# Designing a minibinder for a sigma-70 family factor

One lysine of the target plays a double role at this site, packing against a phenylalanine of the starting binder while forming a salt bridge with a glutamate. The target is a sigma-70 family RNA polymerase sigma factor from Burkholderiales, and the 66-residue binder meets it with two helices.

Target: MTNKTTQPSEWPADFELKLKPLWLSALAGDNAAYEQALGLLAQRLRGYFARRLRAMPSEVEDLVQETLMAIHVKRATYDKTYAVTAWILAIGKYKLIDFWRRHERTASLHVDINDVDEILVVHETEVGTEHDLSVLLQRLPAAQRTAIELTKLHGLTVKEAAKKTDTSVSAIKVNVHRGMKRLYELIKS

Starting binder: DNSEEIIELIFSYFRYKIKKEEDLKEYKENKDLDPQERIVIKFLIKSRERRIKYYAKQIEKLKKSQ

Predicted complex (target, then binder):
Amino acid sequence: MTNKTTQPSEWPADFELKLKPLWLSALAGDNAAYEQALGLLAQRLRGYFARRLRAMPSEVEDLVQETLMAIHVKRATYDKTYAVTAWILAIGKYKLIDFWRRHERTASLHVDINDVDEILVVHETEVGTEHDLSVLLQRLPAAQRTAIELTKLHGLTVKEAAKKTDTSVSAIKVNVHRGMKRLYELIKS
Amino acid sequence: DNSEEIIELIFSYFRYKIKKEEDLKEYKENKDLDPQERIVIKFLIKSRERRIKYYAKQIEKLKKSQ
Repeated sequence: MTNKTTQPSEWPADFELKLKPLWLSALAGDNAAYEQALGLLAQRLRGYFARRLRAMPSEVEDLVQETLMAIHVKRATYDKTYAVTAWILAIGKYKLIDFWRRHERTASLHVDINDVDEILVVHETEVGTEHDLSVLLQRLPAAQRTAIELTKLHGLTVKEAAKKTDTSVSAIKVNVHRGMKRLYELIKS
Repeated sequence: DNSEEIIELIFSYFRYKIKKEEDLKEYKENKDLDPQERIVIKFLIKSRERRIKYYAKQIEKLKKSQ
């Protein structure tokens, strides 16, 4: 958290004038004010993250939700000598940096999977494609199914999934790639 | 060919469905939640419901356009 009482605002000063009374009322136990403040914050954080995640727009809503939870958890630490918007943006910036660190560490290593021109045999025997995801996943080899479930369904990074399965990051990347390619072919029918 | 886009949307749909189920379980089963914890969890559940509906509509649209 920054110790600054003010900083150049990402948001206009009239937002602080609107937000701060709501926030202080919420902290004093006004639950309607808290709900209203969450709505205002969600909207502003969505814009903030969308501008900074243009290459990954699907991640914006997850990061907004993580940030709102972090704000909730830390709300008792808010010092009213700071602008609320400055305090909120500090948390949002921290969550964005944490997000990039998690993705940079896994993305900067072993992009060899994408550089390897592997010809995957994707045409396993299929009789019409069921679009029930659980049925499709059962048609994958176990390693591919597990890698996809952990990363695509449960939101683990490739590093987190590798640790959980006691395998390498490269193995997770390969299994996700091969599994997704097979799923694409299964639903083409 | 929309197969890649369709499967990615299906995963997004189920990811949000799983997140909603986790939040609903916490909301219903944790009797120690204070009122503001309940408010933020309920807010997140509503957000996940909107995302689930959005992805379901996008999947339907792409399947019909094939």

All structures and outcomes here come from computational prediction, not measurement. Each candidate carries mutations of the current lead, initially the starting binder, and is compared with it.

## Candidate 1

What do F11→K/V40→D, one in each helix, do?

Prediction: The modelled interface deteriorates sharply, leaving no reliable pose. In the lead, F11 fills a pocket of target L133, L137, I148, K152, L153, M180 and L183, while V40 rests on target L38, M69 and H72. Burying charges in these largely nonpolar sites is probably costly.

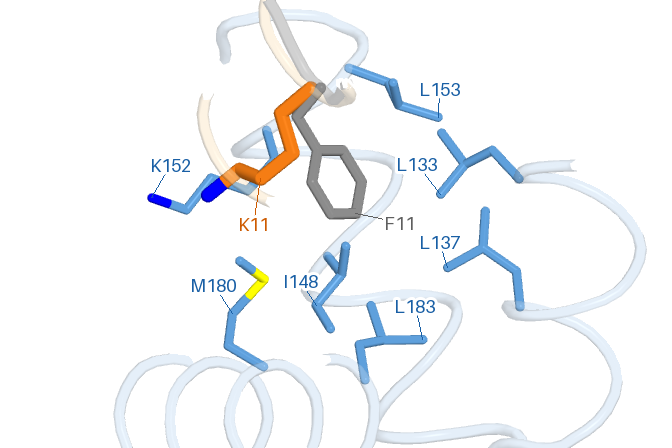
F11→K overlaid on the lead's pose near target L133, K152 and M180, with the old side chain gray, the new orange and target residues blue. Dashes in these pictures mark polar contacts in a single prediction; only those that persist from model to model count as bonds in the text.

## Candidate 2

How does I6→L/F14→N/S47→A fare?

Prediction: It is a poorer predicted binder. In helix 1, L6 still touches target I187 and N14 still touches target L133, though a small amide likely suits that leucine less than a ring does. In helix 2, A47 cannot keep serine's hydrogen bond to target Q65. Binder E8 also loses its salt bridge to target K152.

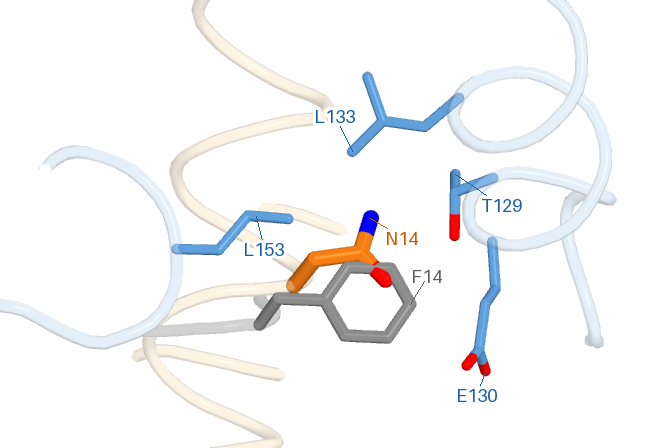
F14→N beside target L133 and L153.

## Candidate 3

What follows from D1→E/K19→R/Q36→E?

Prediction: This is a far poorer predicted binder, with no dependable placement. The first two mutations preserve charge. In helix 2, Q36 hydrogen-bonds to the target's A26 backbone and R75. Glutamate cannot donate to a backbone carbonyl, a plausible but unisolated cause.

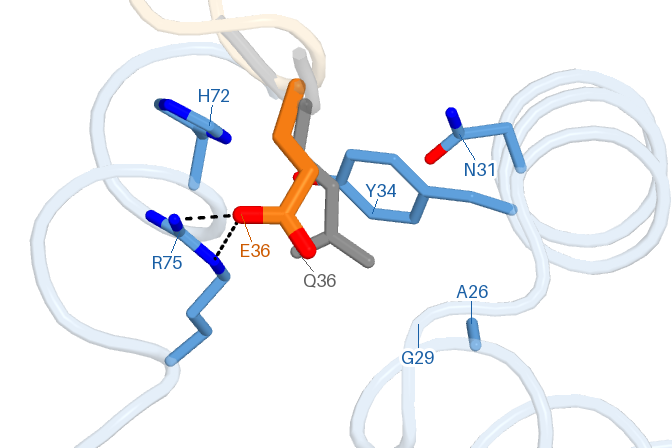
Q36→E near target A26, Y34 and R75.

## Candidate 4

What is the effect of S3→E/D34→L?

Prediction: The modelled interface deteriorates greatly, and the pose becomes uncertain. S3, early in helix 1, lies against target I187 and K188, where glutamate adds bulk and charge. Loop residue D34 forms a salt bridge with target R75, which leucine cannot do.

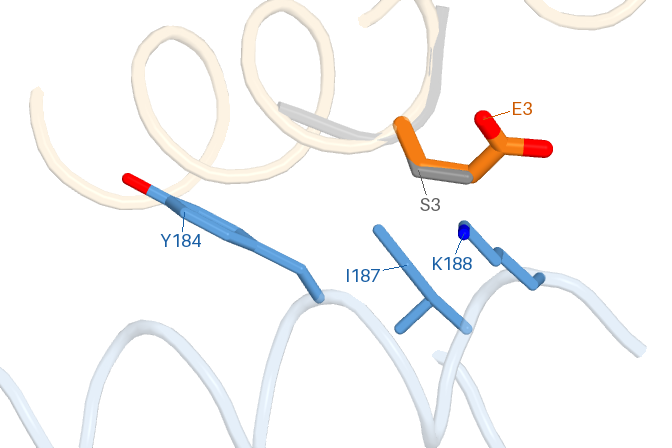
S3→E overlaid on the lead's pose near target Y184, I187 and K188.

## Candidate 5

And D34→L/K63→P?

Prediction: A much poorer predicted binder results, without a trustworthy pose. K63 has no steady target partner, but proline may disrupt the end of helix 2. The mutation shared with candidate 4 casts suspicion on losing the bridge to target R75, without proving it.

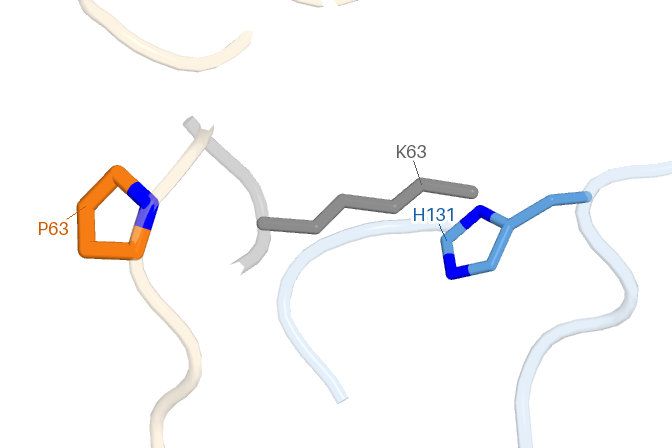
K63→P overlaid on the lead's pose near target H131.

## Candidate 6

How does helix 2 respond to I39→R/R51→F?

Prediction: The modelled interface deteriorates severely. I39 lies against target N31, Y34 and E35, and R51 against target E61, but neither replacement keeps a steady contact. The binder shifts, and its F43 leaves target L38, G39 and A42, suggesting that the helix is unseated.

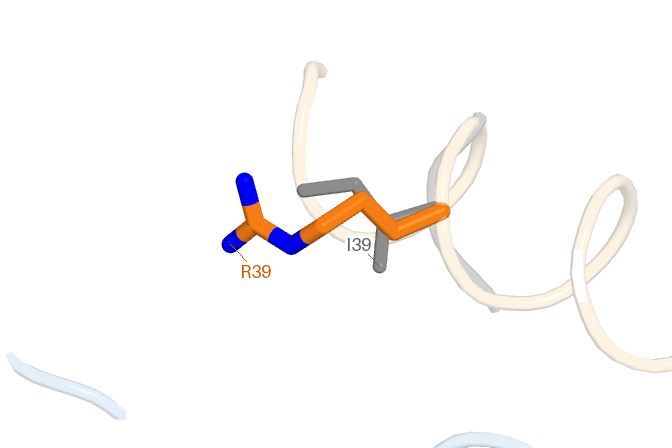
I39→R, with the old binder overlaid on the new pose and no target residue close enough to draw.

## Candidate 7

What comes of I10→M/I18→R/E37→D?

Prediction: The modelled interface improves, and this becomes the current lead. In helix 1, flexible M10 keeps target L133 and also reaches I187. R18 trades packing on target L153 and H154 for a hydrogen bond to H154. In helix 2, the shorter D37 turns packing against target H72 into a hydrogen bond. Polar partners plausibly suit both histidines, though the credit cannot be divided.

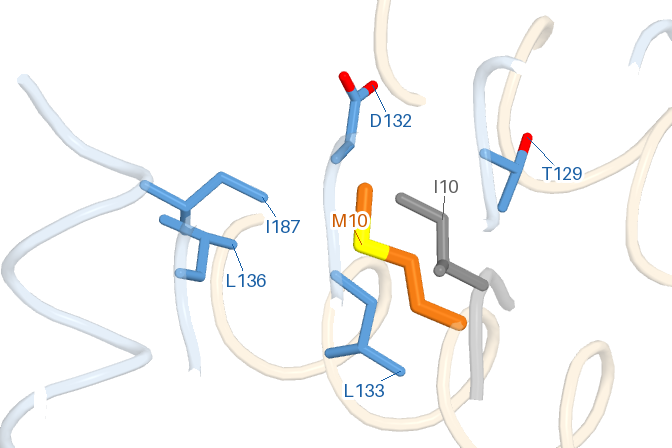
I10→M among target L133, L136 and I187.

## Candidate 8

Where does D37→L/R51→I/Q58→K, all in helix 2, stand?

Prediction: It is a poorer predicted binder. L37 packs against target M69 and H72 but gives up the histidine hydrogen bond. I51 still touches target E61, without a complementary charge, and position 58 remains unengaged. Extra packing apparently fails to replace the polar pairings.

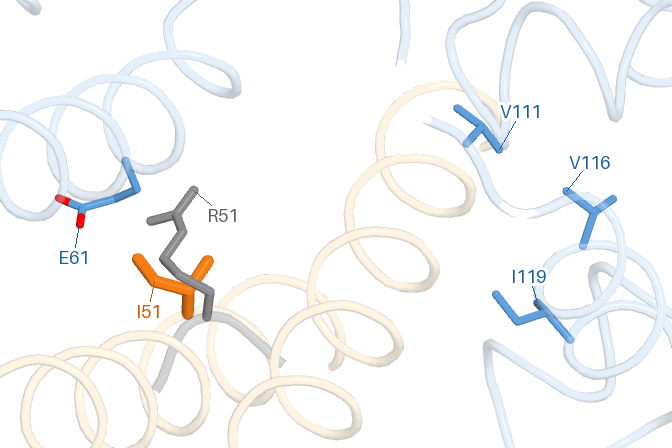
R51→I near target E61.

## Candidate 9

Does S3→Y/R51→Q change anything?

Prediction: The modelled interface holds about level, so the lead stays. The Y3 ring extends contact from target K188 to Y184 and I187, while Q51 adds hydrogen bonds to target D62 and Q65. Binder D1 and R15 lose salt bridges, perhaps cancelling the gains.

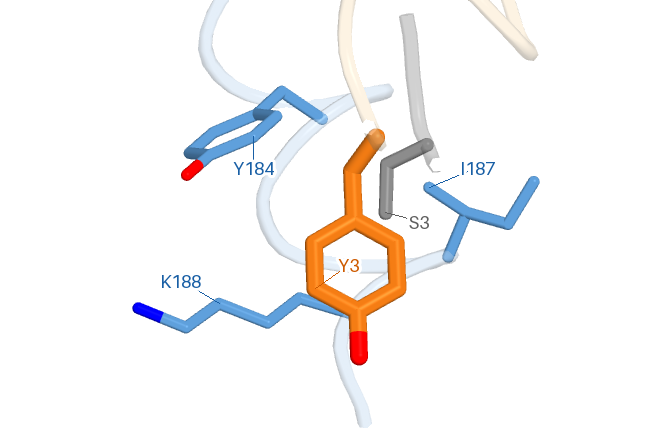
S3→Y beside target Y184, I187 and K188.

## Candidate 10

What about D1→N/E4→L, at the N-terminus?

Prediction: It is a comparable predicted binder and is not carried forward. Neutral N1 loses the salt bridge to target K188, while L4 keeps target Y184 and adds I113. That bridge seems dispensable here.

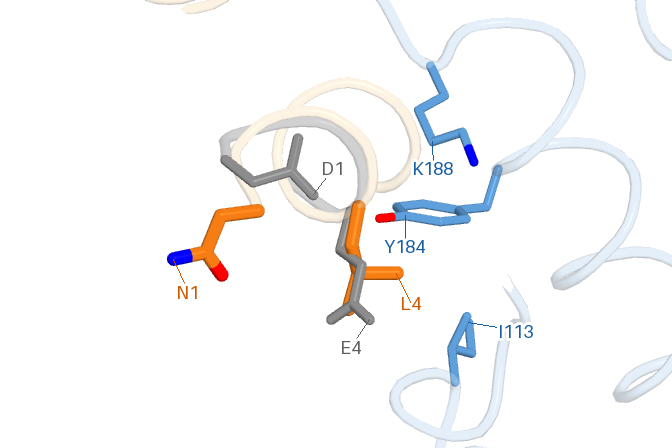
E4→L and D1→N near target I113, Y184 and K188.

## Candidate 11

How does D34→G/R48→W compare?

Prediction: The modelled interface deteriorates. Glycine removes the loop's salt bridge to target R75. In helix 2, W48 packs against target Q65 without arginine's hydrogen bond. Either polar loss could be responsible.

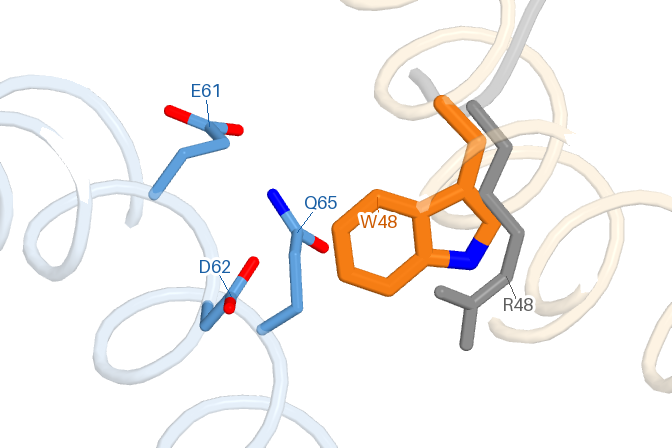
R48→W beside target E61, D62 and Q65.

## Candidate 12

What happens with I39→Y/S47→N in helix 2?

Prediction: This is a much poorer predicted binder. Y39 keeps target E35 and gains L38 but leaves N31 and Y34, so the ring may fit less well than isoleucine. N47 gains packing on target Q65, while binder R15 and K19 lose their salt bridges to target D62.

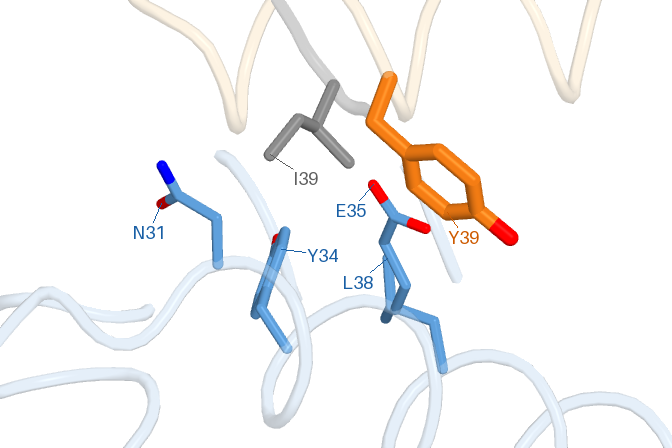
I39→Y among target N31, Y34, E35 and L38.

## Candidate 13

What do F11→L/Q36→F do?

Prediction: The modelled interface deteriorates drastically, and no pose is convincing. Leucine may underfill the pocket around target L133 and M180. Phenylalanine at 36 cannot make glutamine's hydrogen bonds to target A26, N31 and R75.

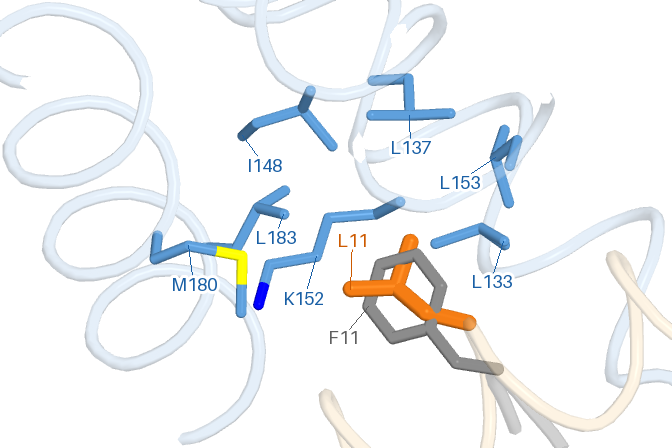
F11→L in the pocket including target L133, I148 and M180.

## Candidate 14

How does V40→L/S47→L, in helix 2, fare?

Prediction: It is a better predicted binder and becomes the current lead. L40 keeps target L38 and H72 and reaches M69, which binder L44 now touches too. L47 packs against target Q65, which serine only grazes in the previous lead. The longer side chains probably fill spare room, and leucine also favors helices.

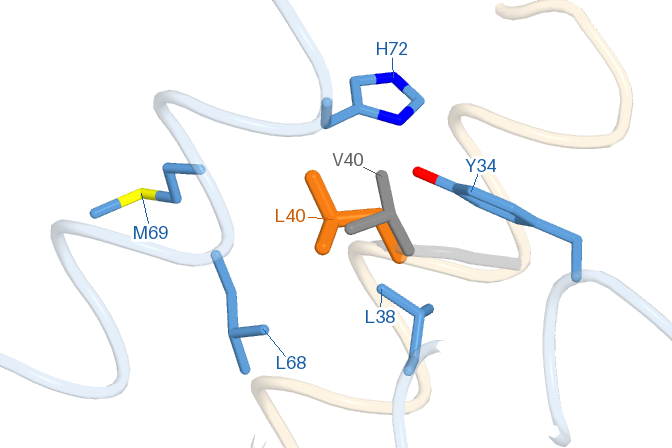
V40→L among target L38, M69 and H72.

## Candidate 15

What follows from F43→Q/R51→Y, also in helix 2?

Prediction: The modelled interface deteriorates steeply. F43 covers target L38, G39, A42 and L68, whereas Q43 keeps only L38, probably leaving a nonpolar hollow unfilled. Y51 still touches target E61 but lacks arginine's charge. Binder D34 also loses its bridge to target R75.

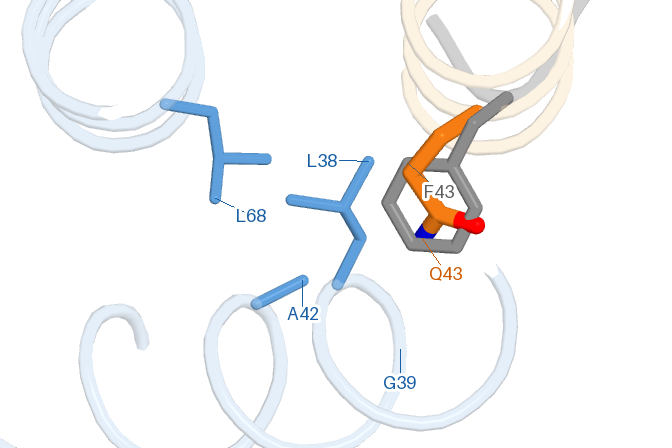
F43→Q near target L38, G39, A42 and L68.

## Candidate 16

Where does E4→D/F11→Y/D37→S stand?

Prediction: The modelled interface is about as good, and the lead stays. The pose shifts: D4 leaves target Y184, and Y11 keeps only K152 and M180 of the target's pocket. S37 preserves the hydrogen bond to target H72. The contacts do not explain why the losses cost so little.

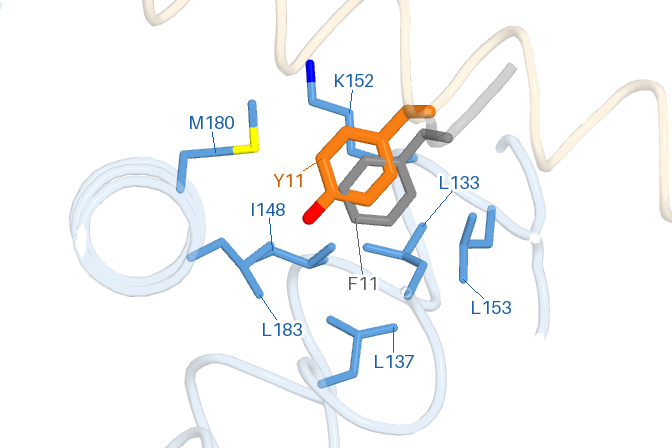
F11→Y at the pocket including target K152 and M180.

## Candidate 17

What is the effect of F14→I/Q36→N/L47→I?

Prediction: A far poorer predicted binder emerges. I14 keeps target E130 and L153 but loses L133, while I47 still packs against target Q65. N36, a carbon shorter than glutamine, merely brushes its neighbors and seems unable to reach the hydrogen bonds to target A26 and R75.

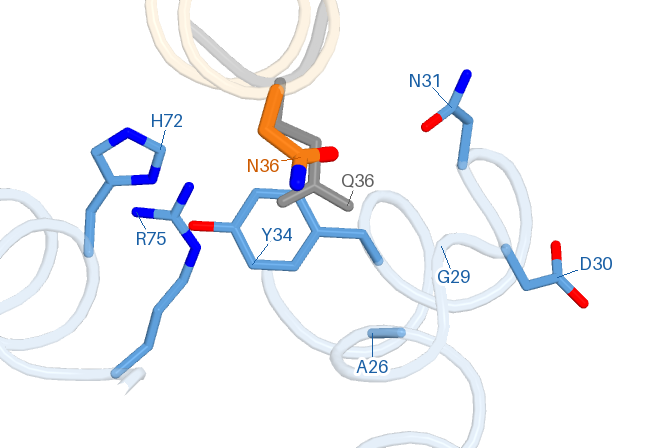
Q36→N near target A26, Y34 and R75.

## The final design

Candidate 14 is the best design, carrying I10→M/I18→R/E37→D/V40→L/S47→L. It is a far better predicted binder than the start, with a confidently modelled interface.

Final binder: DNSEEIIELMFSYFRYKRKKEEDLKEYKENKDLDPQDRILIKFLIKLRERRIKYYAKQIEKLKKSQ

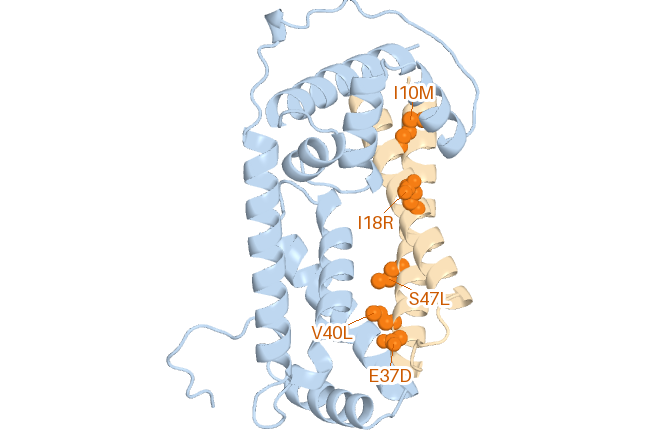
The final complex, with the target pale blue, the binder pale orange and side chains that differ from the start as orange spheres.

## What this target wants

Mutations always come in groups here, so single-position preferences are inferences.

On helix 1, the predictions favor an aromatic ring at 11 for the pocket around target L133 and M180. Phenylalanine fills it, and tyrosine is tolerated in a shifted pose. They also favor keeping F14, with methionine at 10 and arginine at 18 facing target H154.

On helix 2, they favor I39, L40 and F43 over the target's Y34, L38, A42 and M69, with L47 against target Q65. The favored polar contacts are glutamine at 36 for target A26 and R75, loop aspartate at 34 for target R75, and a short hydrogen-bonding residue at 37 for target H72.

The binder's N-terminus appears permissive, and position 51 accepts arginine or glutamine. The predictions argue against burying charge at 11 or 40, shrinking the rings at 11, 14 or 43, enlarging I39, and replacing Q36 or D34.